Substitutions in an antibody Fv modelled against a rhodanese-like protein

The target was a rhodanese-like domain-containing protein from Bacillota: MNVKDSYYEITYKELLNLRDNKEYILIDIRPRYEYEKGHIQGALSVPQYELINSYNRLNKKKTYIFICQRGRNSRDVAITLMKYGYNTINLYKGMEAVDEYEEESN

The starting Fv, numbered sequentially along each chain, was: VH: EVQLVESGGGLVQPGGSLRLSCAASGYDLSSDGAHWVRQAPGKGLEWVGYNNHYDGYTNYNEKFKGRFTISSDKSKNTAYLQMNSLRAEDTAVYYCSRLDILELRIYWGQGTLVTVSS VL: DIQMTQSPSSLSASVGDRVTITCRASQAIYYYLAWYQQKPGKAPKLLIYSADDLETGVPSRFSGSGSGTDFTLTISSLQPEDFATYYCQELYTPPYTFGQGTKVEIK

Backbone model:
Amino acid sequence: MNVKDSYYEITYKELLNLRDNKEYILIDIRPRYEYEKGHIQGALSVPQYELINSYNRLNKKKTYIFICQRGRNSRDVAITLMKYGYNTINLYKGMEAVDEYEEESN
Amino acid sequence: EVQLVESGGGLVQPGGSLRLSCAASGYDLSSDGAHWVRQAPGKGLEWVGYNNHYDGYTNYNEKFKGRFTISSDKSKNTAYLQMNSLRAEDTAVYYCSRLDILELRIYWGQGTLVTVSS
Amino acid sequence: DIQMTQSPSSLSASVGDRVTITCRASQAIYYYLAWYQQKPGKAPKLLIYSADDLETGVPSRFSGSGSGTDFTLTISSLQPEDFATYYCQELYTPPYTFGQGTKVEIK
């Protein structure tokens, strides 16, 4: 089956275990100026408008983890691209999860 | 096929200005933007900057201190490198390139030579 | 800005030799590194992307390895057409910085 039947999310803790594995590509879909203010280390900057206009160039052998500010837009992106046969994961709560993790760790 | 064709190079005197063009085909500059890279004779590759005309985002190599501006024209699918206050050390072949971060690939033009000399 | 340092700056080798070129980043760039070959008067040609993925049409004697900050380009058996200058480039964050280049010359 070439179409993924289920939607996947991960927590920030889980993401930290994956970012050194090149089979997982972390994509920050926020505007570039937000990415420059601070982003998850290892994430590439591909704003949502650019991603949507170019999604057919994604590699179906890789898994993409999408990151937005709150996890809502990236969830919609992940579900949509999954329906087109891509391997996608959403970061639960997006960048807000990073803030929560750092508060708990301090 | 993605193709990038630079033009507008030539001989210019120090202090002068020159505008380079990069005509793109096979992809839409409105989605990915354009990068400029230069190479002085006998030297290595140097990233000049990036502009995405969809959102107006720019990022420039600080070395040029506002002397260079990258822009584009959506209707012509063409990117521009405006170079002002040119110096002898700006003599180089200038390439435009498309960095496709989604495919993790780069496409290069053939380059256009700029010579800054009295 | 991320600084990319290549080593060596130049080397001399014979056809059939194994050649290795290294590239070191000043901070982690994970796997977002490309290798290029450039011959005089030509634009750079992509050889390796994502640190170790071979570009379509590039001979299998070329390989890349490494992650994080330390990367290697290997030519397993040098051919006459491989005498060129090689560059690495980080593709992690702007500005997308190049190494200074490694010139591979005939011995």
């Amino acid at each position: 089956m070439n179409v993924k039947d289920s939607y996947y999310e991960i927590t920030y803790k889980e993401l930290l275990n994956l970012r050194d594995n090149k089979e997982y590509i972390l994509i920050d879909i926020r505007p570039r100026y937000e990415y420059e203010k601070g982003h998850i280390q290892g994430a590439l900057s591909v704003p949502q408008y650019e991603l949507i206009n170019s999604y057919n160039r994604l590699n179906k052998k890789k898994t993409y983890i999408f990151i937005c500010q709150r996890g809502r837009n990236s969830r919609d992106v992940a579900i949509t691209l999954m329906k087109y046969g891509y391997n996608t994961i959403n970061l639960y709560k997006g960048m807000e999860a990073v803030d929560e993790y750092e508060e708990e760790s301090n | 096929e993605v193709q990038l064709v630079e033009s507008g190079g030539g001989l210019v005197q120090p202090g002068g200005s020159l505008r380079l063009s990069c005509a793109a085909s096979g992809y839409d500059l409105s989605s990915d933007g354009a990068h400029w890279v230069r190479q002085a004779p006998g030297k290595g590759l140097e990233w000049v900057g990036y502009n995405n005309h969809y959102d107006g985002y720019t990022n420039y190599n600080e070395k040029f201190k506002g002397r260079f501006t990258i822009s584009s024209d959506k209707s012509k699918n063409t990117a521009y490198l405006q170079m002002n206050s040119l110096r002898a050390e700006d003599t180089a072949v200038y390439y435009c390139s498309r960095l496709d971060i989604l495919e993790l690939r780069i496409y290069w033009g053939q380059g256009t030579l700029v010579t800054v000399s009295s | 800005d991320i600084q990319m340092t290549q080593s060596p700056s130049s080397l001399s080798a014979s056809v059939g030799d194994r050649v290795t070129i290294t590239c070191r980043a000043s901070q982690a760039i994970y796997y977002y590194l490309a290798w290029y070959q450039q011959k005089p008067g030509k634009a750079p040609k992509l050889l390796i992307y994502s640190a170790d993925d071979l570009e379509t049409g590039v001979p299998s004697r070329f390989s890349g390895s490494g992650s994080g900050t330390d990367f290697t380009l290997t030519i397993s058996s040098l051919q006459p057409e491989d005498f060129a200058t090689y560059y690495c480039q980080e593709l992690y964050t702007p500005p997308y910085t190049f190494g200074q280049g490694t010139k591979v010359e005939i011995k």

All structures and outcomes here were computational predictions, and no affinity was measured.

The first candidate carried heavy Leu102→Phe in CDR-H3, where the leucine packed against target Val46, Leu51, Ser54 and Leu58. The calculation disfavored it, leaving the starting design as the running best. The ring kept those partners and reached target Arg57, but heavy Glu103 lost its packing on that arginine. This largely hydrophobic patch probably had too little room for the larger side chain.

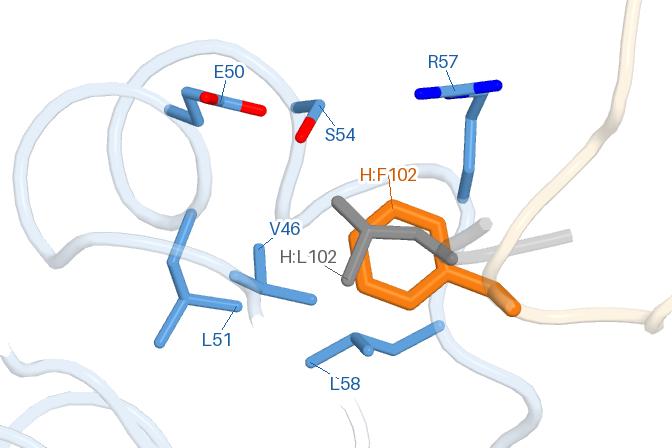
Heavy Leu102→Phe is shown with target Val46, Leu51, Ser54, Arg57 and Leu58, with the old side chain gray, the new one orange and the target residues blue. These views use one predicted model apiece and draw its polar contacts as dashes; a bond that most other predictions lack is treated as absent in the text.

The next candidate combined heavy Tyr54→Leu, heavy Arg98→Lys and light Tyr92→Phe. Heavy Tyr54 lay against target Tyr49, heavy Arg98 sat near the like-charged target Arg57, and light Tyr92 packed on target Gly42 while hydrogen-bonding to its backbone and to target His39. The set was strongly disfavored, and no reliable pose emerged. Removing the hydrogen-bonding hydroxyl at light 92 may have mattered, but the three effects could not be separated.

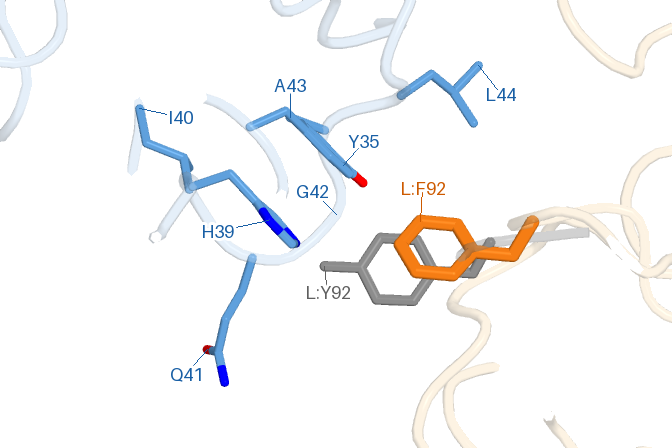
Light Tyr92→Phe is shown near target His39, Gly42 and Ala43.

Heavy Tyr57→Arg, light Tyr30→Leu and light Tyr92→Lys were then tried together. Heavy Tyr57 packed on target Arg32 and Glu36 and hydrogen-bonded to the latter, while the two light tyrosines covered the target loop from His39 to Gly42. The calculation disfavored this by a wide margin and could not place the Fv with confidence. Losing three contacting rings while adding two positive charges was plausibly too much, though no single substitution could be blamed.

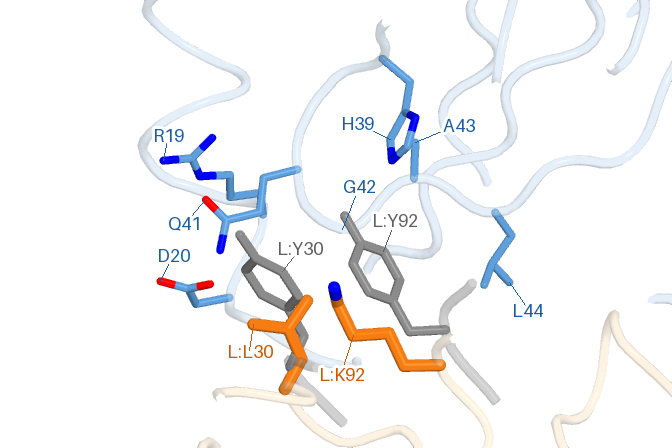
Light Tyr92→Lys and Tyr30→Leu are shown with target Arg19, Asp20, His39, Gln41 and Gly42.

Heavy Asp100→Ser replaced a CDR-H3 residue that packed on target Arg57 and formed a salt bridge with it. This candidate was favored and became the running best. The serine only grazed the arginine. Elsewhere, heavy Asn52 gained a hydrogen bond to target Glu50, and light Tyr32 lost one to the backbone of target Gly42. With heavy Asp32 and Glu103 also near the arginine, a third carboxylate may have cost more in desolvation and repulsion than its salt bridge returned.

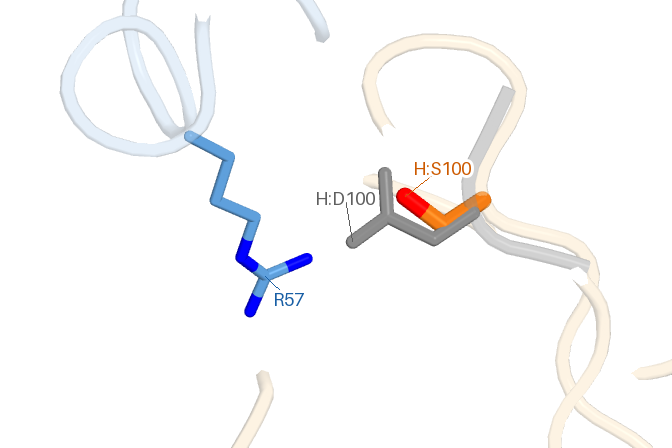
Heavy Asp100→Ser is shown beside target Arg57.

On that background, heavy Ser31→Ala was paired with heavy Tyr57→Arg. The serine, in CDR-H1, brushed target Tyr49, Glu50 and Asn53, and the tyrosine lay across target Arg32 and Glu36. The pair was disfavored. The alanine made only glancing contacts. The new arginine formed a salt bridge with target Glu36 but also pressed on target Arg32, from which heavy Tyr50 lost its packing. A neutral ring probably suited this mixed-charge surface better, although the alanine could have contributed to the decline.

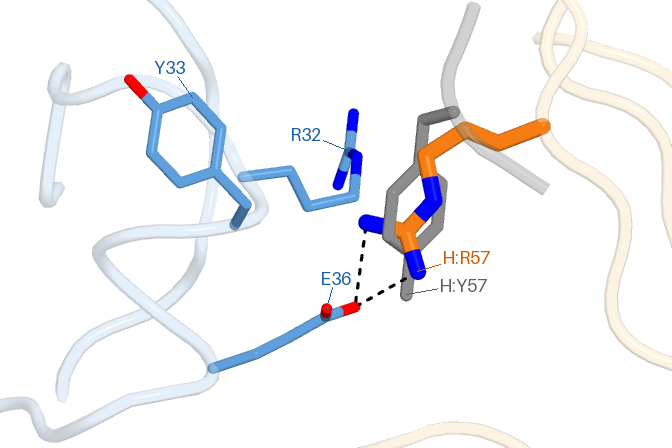
Heavy Tyr57→Arg is shown with target Arg32, Tyr33 and Glu36.

Light Asp53→Gly, in CDR-L2, removed a side chain that formed a salt bridge with target Lys22. The calculation was essentially indifferent, and the running best stood. Glycine made no lasting contact, but light Asp52 still paired with the lysine, which likely made a second acid dispensable.

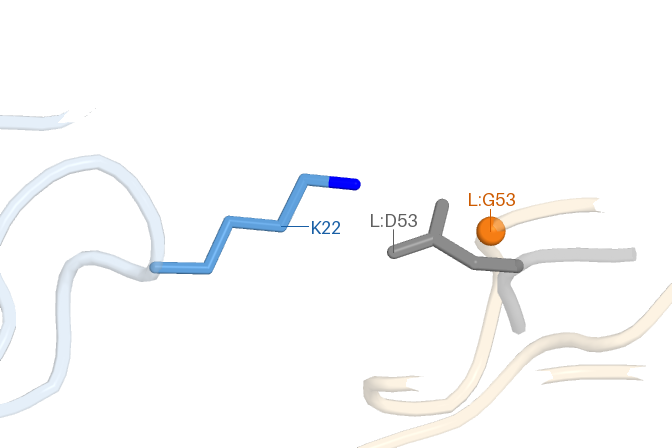
Light Asp53→Gly is shown beside target Lys22.

Heavy Gly56→Asp changed a CDR-H2 position with no persistent target contact. It was disfavored. The aspartate found no partner either, so the contacts offered no explanation. The loop may have needed glycine's backbone freedom, or tolerated poorly a second acid beside heavy Asp55.

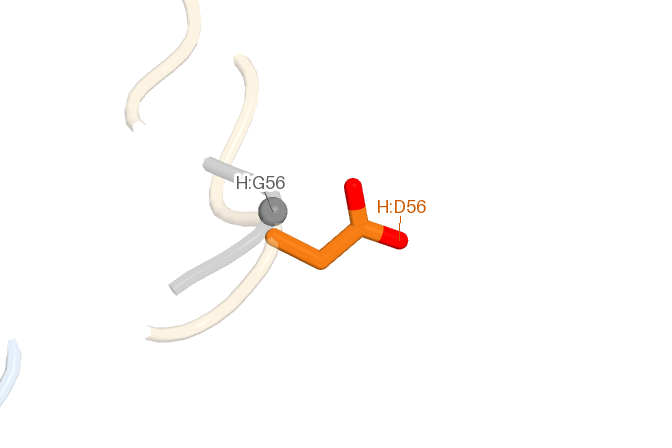
Heavy Gly56→Asp is shown with no target residue near enough to draw.

Another candidate joined heavy Glu103→Leu to light Tyr32→Arg. The glutamate packed against target Arg57, and the tyrosine against target Leu44. The calculation came down heavily against the pair and yielded no dependable complex. One substitution took a polar partner from an arginine and the other put a charge beside a hydrophobic strand residue, so either could have been responsible.

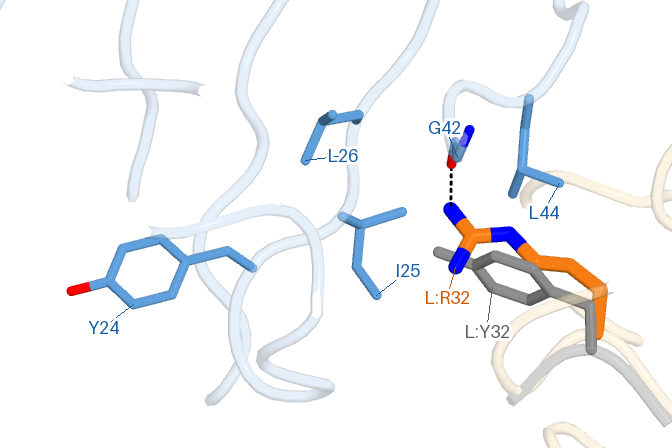
Light Tyr32→Arg is shown with target Ile25, Leu26, Gly42 and Leu44.

Light Tyr30→Phe and Tyr31→Phe removed neighboring hydroxyls in CDR-L1. In the running best, the first ring packed on target Gln41 and Gly42 and the second on target Lys22. The calculation favored the pair, and both were carried forward. Light Phe30 added target Arg19 and Asp20 to its contacts, while light Phe31 added target Asn21 and Ile25. Without hydroxyls to satisfy, the rings may have settled closer to the surface, though their separate shares were unresolved.

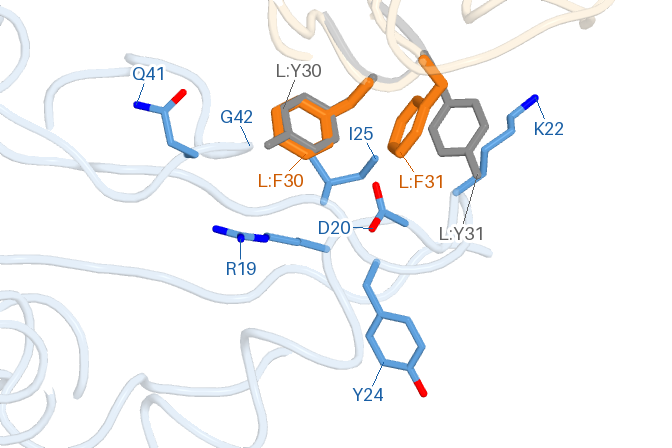
Light Tyr30→Phe and Tyr31→Phe are shown with target Arg19, Asp20, Lys22, Ile25, Gln41 and Gly42.

Next came heavy Tyr54→Leu, heavy Leu99→Tyr and light Tyr92→Gln. Heavy Tyr54 rested on target Tyr49, heavy Leu99 had no regular contact, and light Tyr92 engaged target His39 and Gly42. This combination was favored, and all three entered the running best. Heavy Leu54 packed on target Tyr49 and Glu50, and heavy Tyr99 just reached target Leu44. Light Gln92 gave up the histidine but hydrogen-bonded to the backbone of both target Gly42 and Ala43. Heavy Asn59 and Ser100 also gained hydrogen bonds, to target Glu36 and Arg57 respectively. A neutral amide seemed well matched to exposed loop backbone, but the credit belonged to the set. The result also showed that heavy Leu54, present in an earlier disfavored set, could be accommodated.

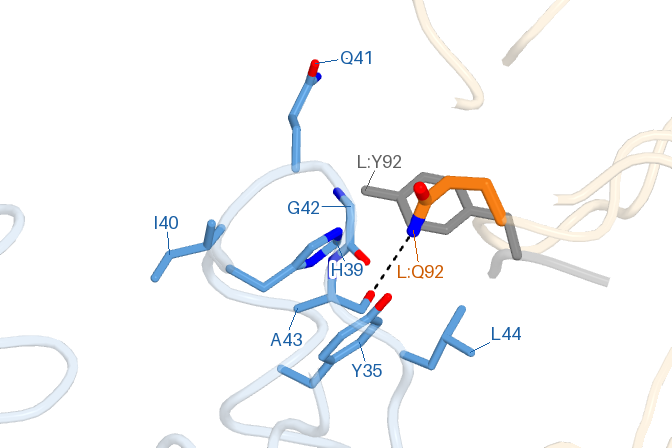
Light Tyr92→Gln is shown with target His39, Gly42 and Ala43.

Heavy Glu103→Gln was then combined with the reversion light Gln92→Tyr. The glutamate by now had a salt bridge to target Arg57, and the glutamine held the backbone of target Gly42 and Ala43. The pair was neither favored nor disfavored, and was not kept. Heavy Gln103 still packed on the arginine and hydrogen-bonded to its backbone. Light Tyr92 bonded to target His39, Gln41 and the Gly42 backbone, and packed on Gly42 and Leu44. Both sites apparently accepted alternative hydrogen-bonding partners, unless a gain at one masked a loss at the other.

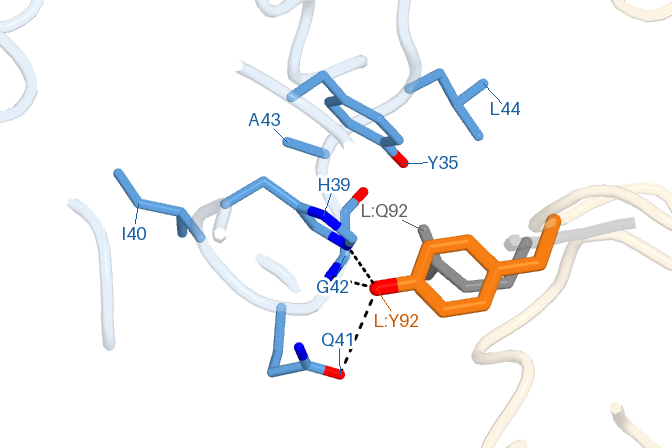
Light Gln92→Tyr is shown with target His39, Gln41, Gly42, Ala43 and Leu44.

A further candidate carried heavy Ser31→Asp, heavy Asn52→Val and light Phe30→Tyr. The serine skimmed target Glu50, Ser54 and Arg57, the asparagine hydrogen-bonded to target Glu50, and the phenylalanine covered target Arg19, Asp20, Gln41 and Gly42. The calculation showed no clear preference, so the running best was retained. Heavy Asp31 formed a salt bridge with target Arg57, and light Tyr30 kept its packing and hydrogen-bonded to target Arg19. Heavy Val52 traded its predecessor's hydrogen bond for packing on target Arg32, while heavy Tyr50 lost that arginine and heavy Asn59 lost target Glu36. The gains and losses may simply have cancelled.

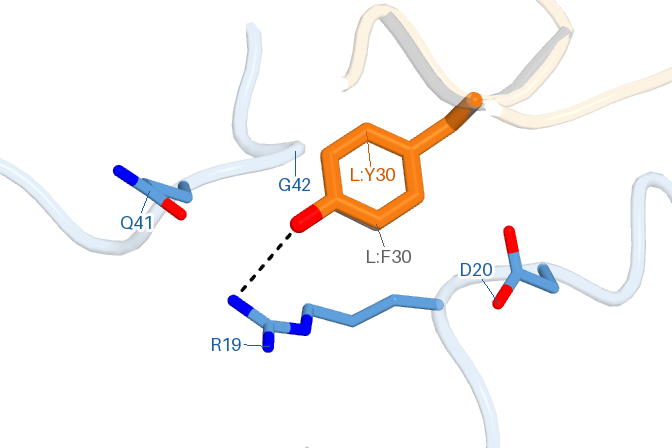
Light Phe30→Tyr is shown with target Arg19, Asp20, Gln41 and Gly42.

Heavy Ser31→Asp was also tested alone, replacing the same lightly contacting serine. It left the calculated standing about level and was not adopted. This time the aspartate made no salt bridge and only brushed target Glu50 and Arg57. The position seemed too peripheral to hold a dependable ion pair.

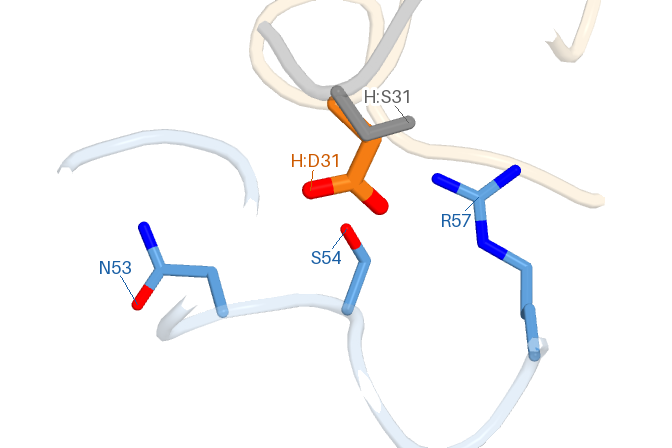
Heavy Ser31→Asp is shown with target Asn53, Ser54 and Arg57.

Heavy Tyr99→Phe removed the hydroxyl from a CDR-H3 residue in marginal contact with target Leu44. The calculation disfavored it. The phenylalanine had no stable target contact, but so small a loss hardly explained the result. The hydroxyl may have helped position the loop within the Fv.

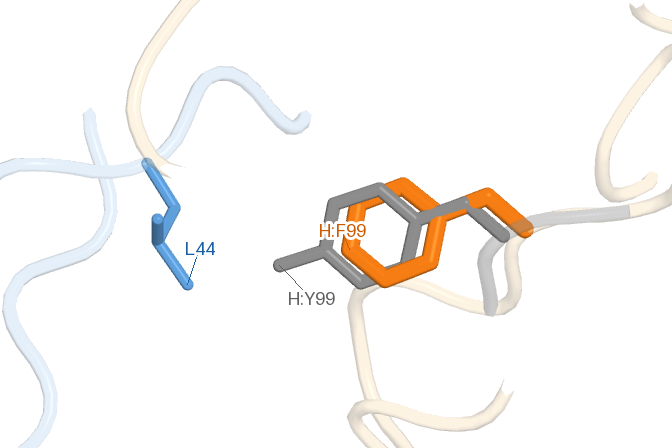
Heavy Tyr99→Phe is shown near target Leu44.

Light Phe31→Ile was paired with light Asp52→Glu. The ring packed on target Asn21, Lys22 and Ile25, and the aspartate formed a salt bridge with that lysine. This candidate was strongly disfavored. The glutamate kept the salt bridge and added packing, but the isoleucine touched only the lysine. Light Ser50 lost its backbone hydrogen bond to target Lys22, and heavy Ser100 lost its bond to target Arg57. The shorter, branched isoleucine probably covered the surface poorly, though the longer acid could also have shifted the fit.

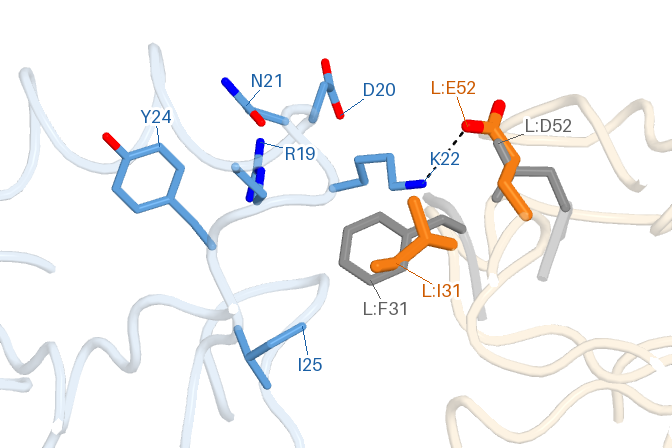
Light Phe31→Ile and Asp52→Glu are shown with target Asn21, Lys22 and Ile25.

The best design overall carried heavy Tyr54→Leu, Leu99→Tyr and Asp100→Ser with light Tyr30→Phe, Tyr31→Phe and Tyr92→Gln. The calculation favored it far above the start and modelled its interface confidently.

Its sequence was: VH: EVQLVESGGGLVQPGGSLRLSCAASGYDLSSDGAHWVRQAPGKGLEWVGYNNHLDGYTNYNEKFKGRFTISSDKSKNTAYLQMNSLRAEDTAVYYCSRYSILELRIYWGQGTLVTVSS VL: DIQMTQSPSSLSASVGDRVTITCRASQAIFFYLAWYQQKPGKAPKLLIYSADDLETGVPSRFSGSGSGTDFTLTISSLQPEDFATYYCQELQTPPYTFGQGTKVEIK

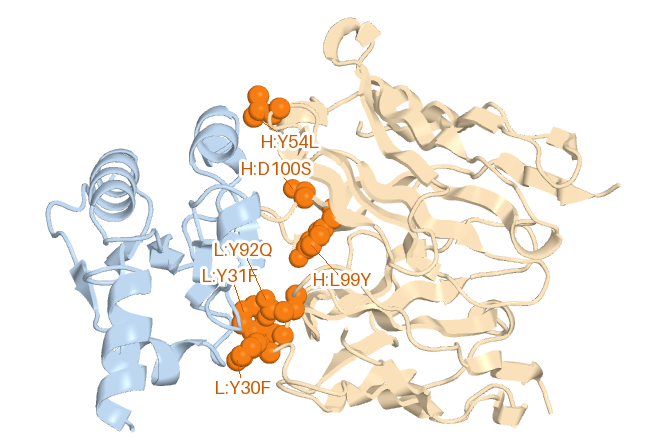
The final complex is shown with the target pale blue, the binder pale orange and the side chains that differ from the start as orange spheres.

Taken together, the predictions favored aliphatic heavy Ile101 and Leu102 on the target patch around Leu44, Val46, Leu51 and Leu58, with leucine preferred to phenylalanine at 102. They favored aromatic rings at light 30, 31 and 32, spanning target Arg19 to Ile25 and Gln41 to Leu44, and a neutral hydrogen-bonding glutamine or tyrosine at light 92 for the backbone around target Gly42. In CDR-H2, the best model kept heavy Tyr50 and Tyr57 against target Arg32 and Glu36, with heavy Leu54 and Asp55 on target Tyr49.

Charge was favored in moderation. Target Arg57 was best served by a small serine at heavy 100 alongside heavy Asp32 and a polar residue at heavy 103, while light Asp52 appeared to be acid enough for target Lys22. The calculations argued for keeping heavy Gly56 and Tyr99 despite their scant contacts. They argued against crowding acids around target Arg57 and, with the caution due to substitutions tested only in groups, against replacing contacting rings with positive charges or giving up the aromatic side chains of CDR-L1.